# Nanobody substitutions against a GreA/GreB C-terminal domain protein

The target is a transcription elongation factor GreA/GreB C-terminal domain-containing protein from Oxalicibacterium.

Target sequence: MKNQRYLAQHDAATLYQLAEQRLRLDGADIDAAEQLSDIVATANRLQPTTRRKNTVALYASVSYASMLSGQAACITLVPPHEADGAAGKVSVLTPIGLALIGRCCDTTVDVHLPSGRIEKIRILEVRNDANLCRDSMA

Starting nanobody, numbered sequentially along the chain: QVQLVEYGGGSVQAGGYLRLSCVASGSSVTDYYMGWYRQAPGKERELVASIARSGSIYYADSVKGRFTISRDNAKNTVYLQMNSLKPEDTAVYYCAAIDTRRSLKTYWGQGTQVTVSS

Predicted complex (target, then binder):
Amino acid sequence: MKNQRYLAQHDAATLYQLAEQRLRLDGADIDAAEQLSDIVATANRLQPTTRRKNTVALYASVSYASMLSGQAACITLVPPHEADGAAGKVSVLTPIGLALIGRCCDTTVDVHLPSGRIEKIRILEVRNDANLCRDSMA
Amino acid sequence: QVQLVEYGGGSVQAGGYLRLSCVASGSSVTDYYMGWYRQAPGKERELVASIARSGSIYYADSVKGRFTISRDNAKNTVYLQMNSLKPEDTAVYYCAAIDTRRSLKTYWGQGTQVTVSS
Repeated sequence: MKNQRYLAQHDAATLYQLAEQRLRLDGADIDAAEQLSDIVATANRLQPTTRRKNTVALYASVSYASMLSGQAACITLVPPHEADGAAGKVSVLTPIGLALIGRCCDTTVDVHLPSGRIEKIRILEVRNDANLCRDSMA
Repeated sequence: QVQLVEYGGGSVQAGGYLRLSCVASGSSVTDYYMGWYRQAPGKERELVASIARSGSIYYADSVKGRFTISRDNAKNTVYLQMNSLKPEDTAVYYCAAIDTRRSLKTYWGQGTQVTVSS
């Protein structure tokens, strides 16, 4: 329940292809790509009639807060080649991206940082129309 | 922007109860993700309970079944009812409001001390 992920079929297909492409590259993100492949393989599939209103998909804008500091952040999850830190676009293959993909709003999520630390966060809001982070940065 | 003031802290014996209030001004509590955090001496601050704008509620495992968060929109106040208090609940309790729609800032109260003696 707290570790369950949900993906629409077309999102799962896209994420699988991203993971496959990265696994074929000789790059630093092979471990992240393997993690993404495992996430897609084990995620529950959303029914075709179910809207993706509260689950994190590619191109979702996600606000979250640290369970320790209360500091909040907002990011848009994107494929690696579309990453743009200045625009708040964060690759799905980053630690925060892997932690969030497929997760539901109002759940607790563990982020496994490169330092080895685990940061616990709460997902506060998910917008799959990409307007959330623009509003919160204004 | 919102200003938050906590009330209701104090000293009680183990097994007792307290009710904390977080009175908001400047904005409605319904515009924010509202939470209660606590920080005990020598420990990191932790989220204890929260109520989302939708009304969805979270409790930390350490307080589940003993604490109840609620929101009174007419009084612009968020409450934390704390029952069956234990010495490990001793901490400064802080109210927080997170603006998830506009600034994405977290607004904090000054905190209120809760002391539970055995």

All structures and changes in binding described here are computed predictions, not measurements.

## R102->A

R102->A, in CDR3, leaves predicted affinity about the same. The arginine only grazes the target's D135, S136 and M137, and alanine still brushes D135. The long, charged side chain seems to contribute little, and the starting design remains the running best.

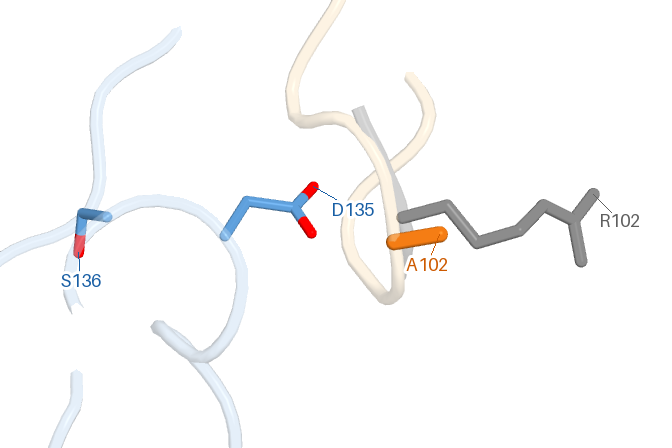
R102->A beside target D135 and S136, with the old side chain gray, the new one orange and the target's residues blue. Only one of the repeated predictions is pictured each time, with dashes for its possible hydrogen bonds; the text follows the consensus of the predictions, so the two can differ.

## T100->N + S103->R

The CDR3 pair T100->N + S103->R is computed to be neutral and is not kept. T100 lies against the target's L124 and hydrogen-bonds to its E125. Asparagine stays on L124 but gives up E125 for a hydrogen bond and packing with target S63, while the binder's I98 loses contact with L124. Position 103 merely skims target S136 with either side chain. Gains and losses may cancel, though the two substitutions cannot be judged separately.

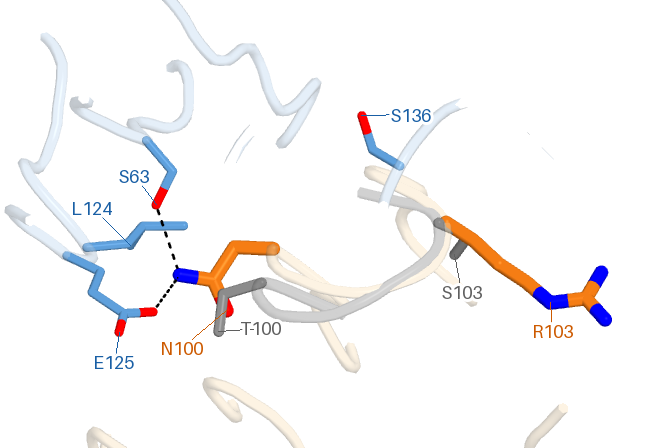
T100->N + S103->R with target S63, L124, E125 and S136.

## A52->V

A52->V, in CDR2, is predicted to diminish binding sharply. The alanine makes only glancing contact with target D106, and the valine variant yields no reliable pose to inspect. A branched side chain may crowd the loop or the nearby acid. Alanine stays.

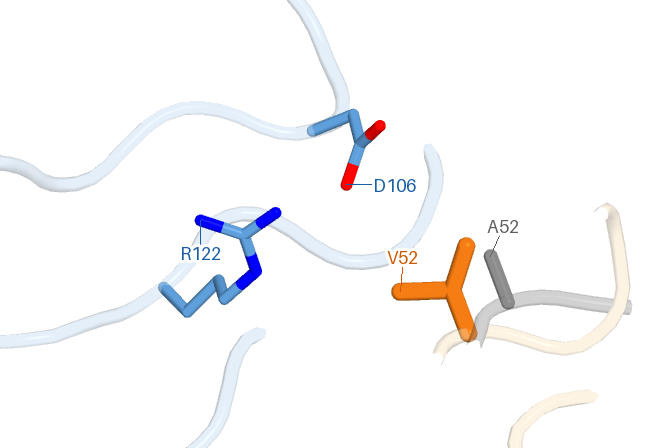
A52->V near target D106 and R122.

## T106->S

With T106->S in CDR3, predicted affinity falls. Threonine hydrogen-bonds to the backbone of target G70 and rests against that residue. The variant cannot be placed on the target with confidence, but since serine keeps the hydroxyl, the missing methyl group is the natural suspect. The running best is unchanged.

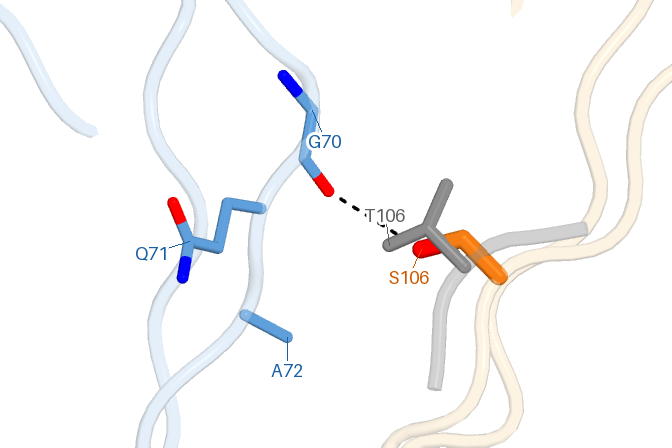
T106->S alongside target G70, Q71 and A72.

## I98->R

I98->R is computed to be strongly unfavorable. This CDR3 isoleucine makes a hydrophobic contact with target L124, and no dependable complex emerges with arginine. A long, charged side chain is probably a poor match for that nonpolar spot, and I98 is retained.

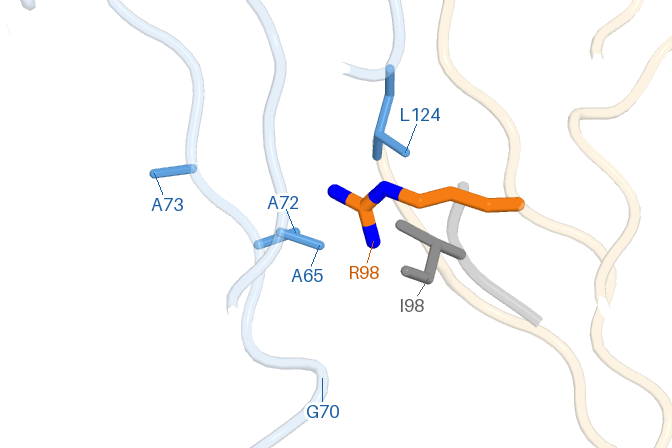
I98->R among target A65, G70, A72, A73 and L124.

## Y33->W

Y33->W, in CDR1, is predicted to boost binding. Tyrosine sits against target L124 and hydrogen-bonds to target R122, whereas tryptophan keeps only the L124 contact.

Other binder residues gain, however. Framework Y37 now hydrogen-bonds to the backbone of target S66 and leans on target M67, and I98 reaches target A72. The larger ring may seat the nanobody more snugly against the target's strands, outweighing the lost hydrogen bond. This variant becomes the running best.

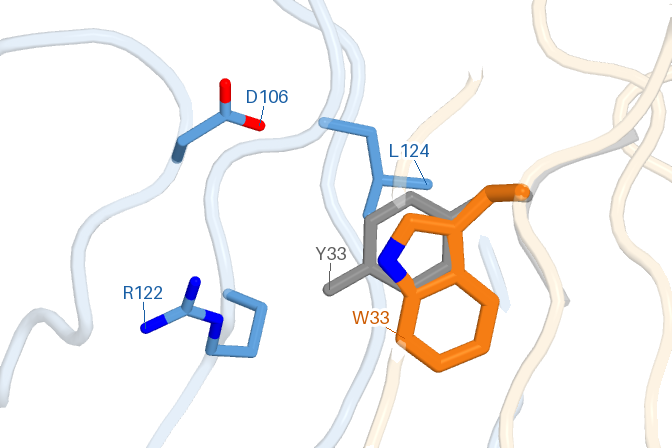
Y33->W with target D106, R122 and L124.

## I98->Y

Predicted affinity falls steeply with I98->Y. In the running best, the isoleucine touches both A72 and L124 of the target, while the tyrosine variant has no trustworthy pose. Together with the arginine result, this suggests a confined space that suits a compact aliphatic side chain. Isoleucine stays.

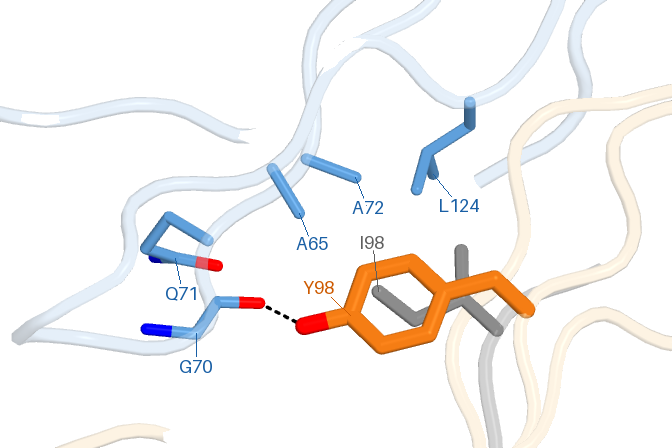
I98->Y among target A65, G70, Q71, A72 and L124.

## W33->Y + R102->Y

W33->Y + R102->Y is computed to be unfavorable. Y33 recovers its hydrogen bond to target R122, but the binder's Y37 lets go of target S66 and M67, and I98 loses target A72. Position 102 goes from grazing target S136 to grazing D135 as well. The lost contacts are those that arrived with tryptophan, which points toward position 33 without proving it. Neither substitution is carried forward.

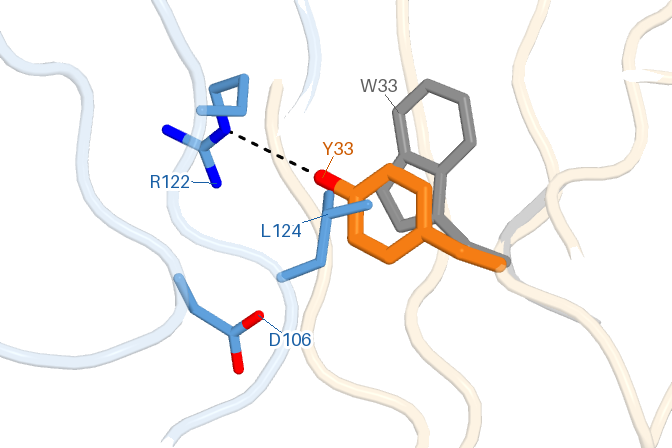
W33->Y near target D106, R122 and L124.

## L104->F

L104->F, in CDR3, is predicted to boost binding. Leucine contacts the target's S63, A72, A73 and C74. Phenylalanine holds on to S63 and C74, leaves the alanines and extends to C133 in a target loop. Elsewhere, the binder's L47 loses contact with target R122.

A broad, flat ring plausibly covers this cysteine-containing patch better than leucine does. The running best now carries W33 and F104.

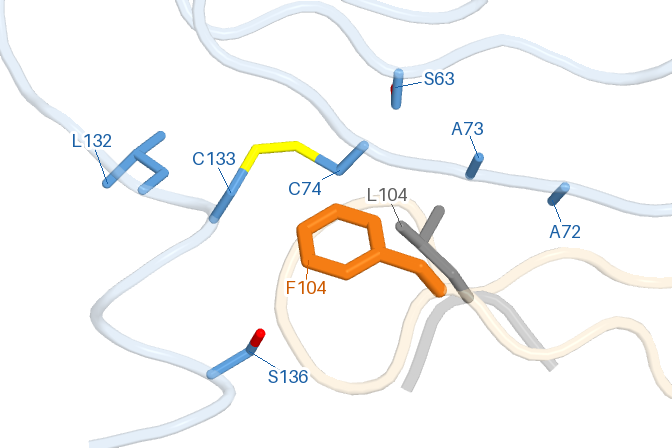
L104->F with target S63, A72, A73, C74, L132, C133 and S136.

## W33->Y

On its own, W33->Y is predicted to diminish binding. Both rings lie on target L124. Tyrosine restores the hydrogen bond to target R122, and the binder's L47 touches R122 again, but I98 comes away from target A72.

This isolates the preference for tryptophan, which is kept. The binder's I98 reaches A72 with W33 and loses it with Y33 in each comparison, so ring size may matter more here than the hydrogen bond.

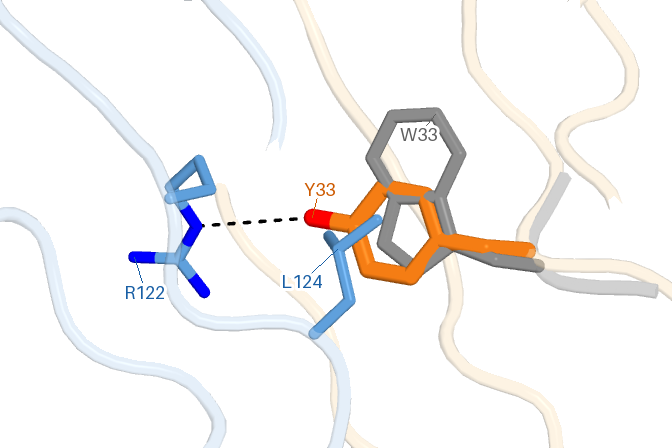
W33->Y beside target R122 and L124.

## R102->Y

R102->Y alone makes no real difference to predicted affinity. The arginine has no consistent partner in the running best, and tyrosine just brushes target S136. The binder's S56 also loses contact with target D106, at no evident cost. Like the alanine variant, this suggests a tolerant position on the rim of the interface. The substitution is not adopted at this step.

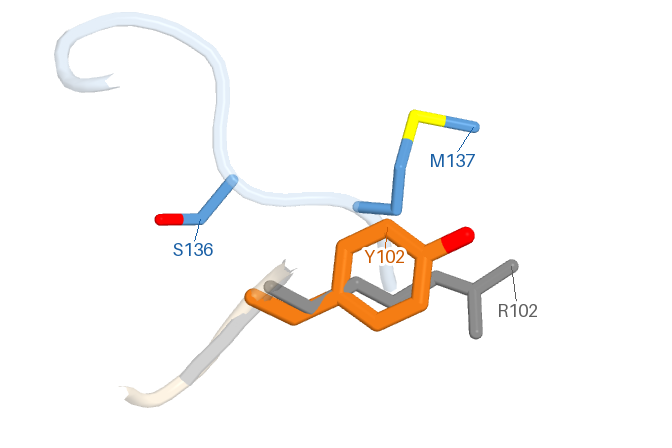
R102->Y near target S136 and M137.

## Y58->D

Y58->D, in CDR2, is computed to be highly unfavorable. The tyrosine ring lies against the target's M67 and R122, and the aspartate variant gives no convincing pose. An acid might look like a good partner for arginine, but a short carboxylate probably cannot replace the ring's broad contact with both residues. Y58 remains.

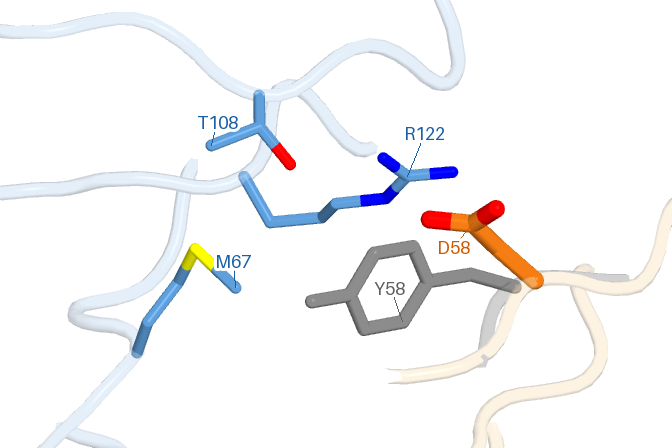
Y58->D, with the variant overlaid on the earlier design's pose, near target M67, T108 and R122.

## T106->S with W33 and F104 present

Made on the current running best, T106->S is predicted to diminish binding greatly. Threonine and serine both hydrogen-bond to the backbone of target G70, so the contacts do not explain the drop. Threonine's branching may help hold this end of CDR3 in shape, which would fit both serine results. T106 is kept.

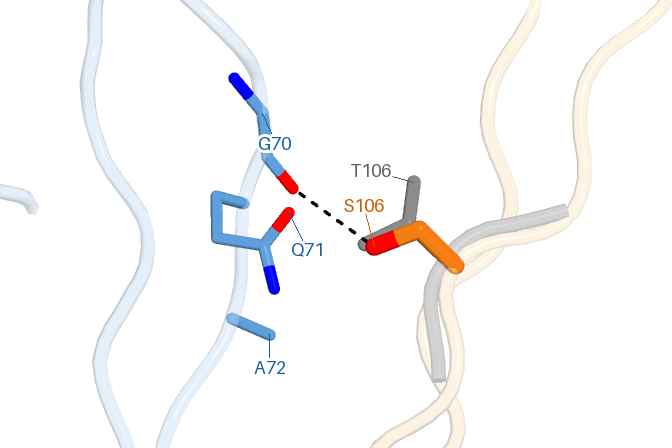
T106->S next to target G70, Q71 and A72.

## T100->S + R102->Y

With T100->S + R102->Y, predicted affinity rises. Serine preserves threonine's packing on target L124 and E125 and its hydrogen bond to E125, and it adds a backbone hydrogen bond to target S63. Y102 only skims target D135, where arginine had no steady contact. The binder's R101 now lies against E125, and its L47 returns to target R122.

Since R102->Y alone is neutral on the same design, serine is the likelier source of the gain, perhaps by letting the loop settle closer. It is not tried alone, so the two could be cooperating. Both enter the running best.

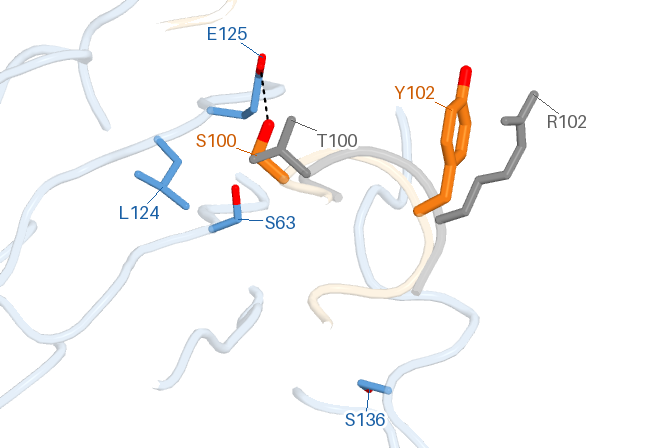
T100->S + R102->Y with target S63, L124, E125 and S136.

## F104->Y

F104->Y is computed to be about neutral. Tyrosine keeps the ring's contacts with target S63 and C74, loses C133 and forms a hydrogen bond to target R127. That looks like an even trade, and phenylalanine stays.

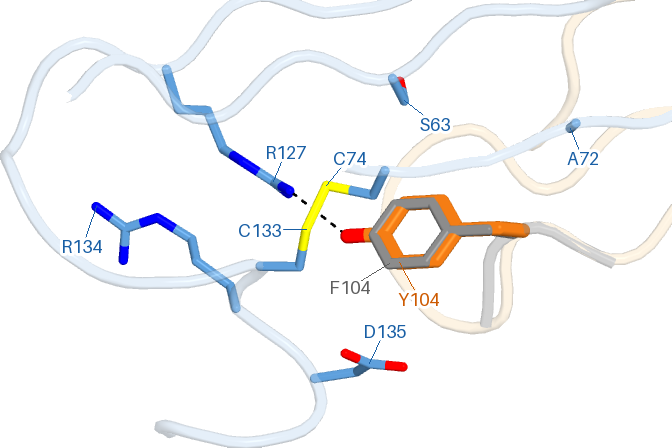
F104->Y with target S63, A72, C74, R127, C133, R134 and D135.

## Y58->E

Y58->E is predicted to diminish binding severely and is not kept. Glutamate still touches target R122 but loses tyrosine's contact with M67. The binder's Y37 also comes off target L68, its L47 comes off R122, and its K64 ends up near the like-charged K2 of the target. Both acids fare badly at position 58, suggesting that the ring's coverage counts for more than a charge opposite the arginine.

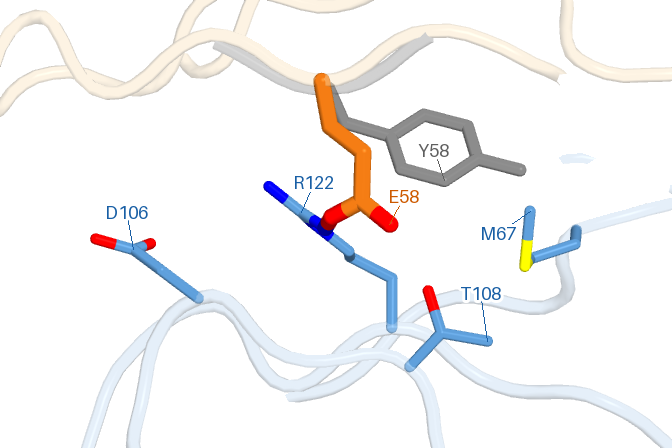
Y58->E near target M67, D106, T108 and R122.

## The final design and what the target wants

The best design overall carries Y33->W + T100->S + R102->Y + L104->F. Its interface is modelled with confidence, and its predicted affinity is far above that of the starting nanobody.

Final sequence: QVQLVEYGGGSVQAGGYLRLSCVASGSSVTDYWMGWYRQAPGKERELVASIARSGSIYYADSVKGRFTISRDNAKNTVYLQMNSLKPEDTAVYYCAAIDSRYSFKTYWGQGTQVTVSS

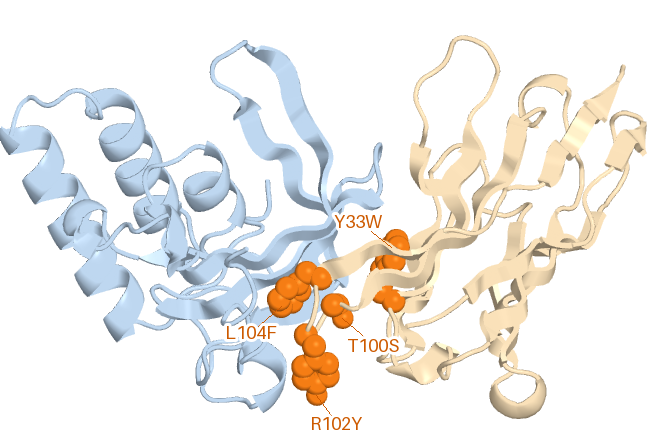
The whole final complex, with the target pale blue, the binder pale orange and the side chains that differ from the start as orange spheres.

The predictions favor a binder that covers the target's L124, M67 and C74 with well-fitted hydrophobic side chains. On the binder, that means tryptophan over tyrosine at 33 and a compact isoleucine at 98, both against L124. It also means tyrosine at 58, across M67 and R122, and phenylalanine or tyrosine at 104, over S63 and C74.

Small hydroxyl-bearing residues supply the polar fit. Threonine is preferred at binder position 106, against the target's G70 backbone, and serine at 100 does well between target S63 and E125, at least alongside Y102. The binder's Y37, L47 and W108 on the target's S66 to G70 stretch, its R53 salt bridge to E125 and its S54 hydrogen bond to D106 also support the modelled interface, though none is varied here.

Binder position 102 accepts quite different side chains. The predictions argue against valine at 52, acids at 58, arginine or tyrosine at 98, and serine at 106.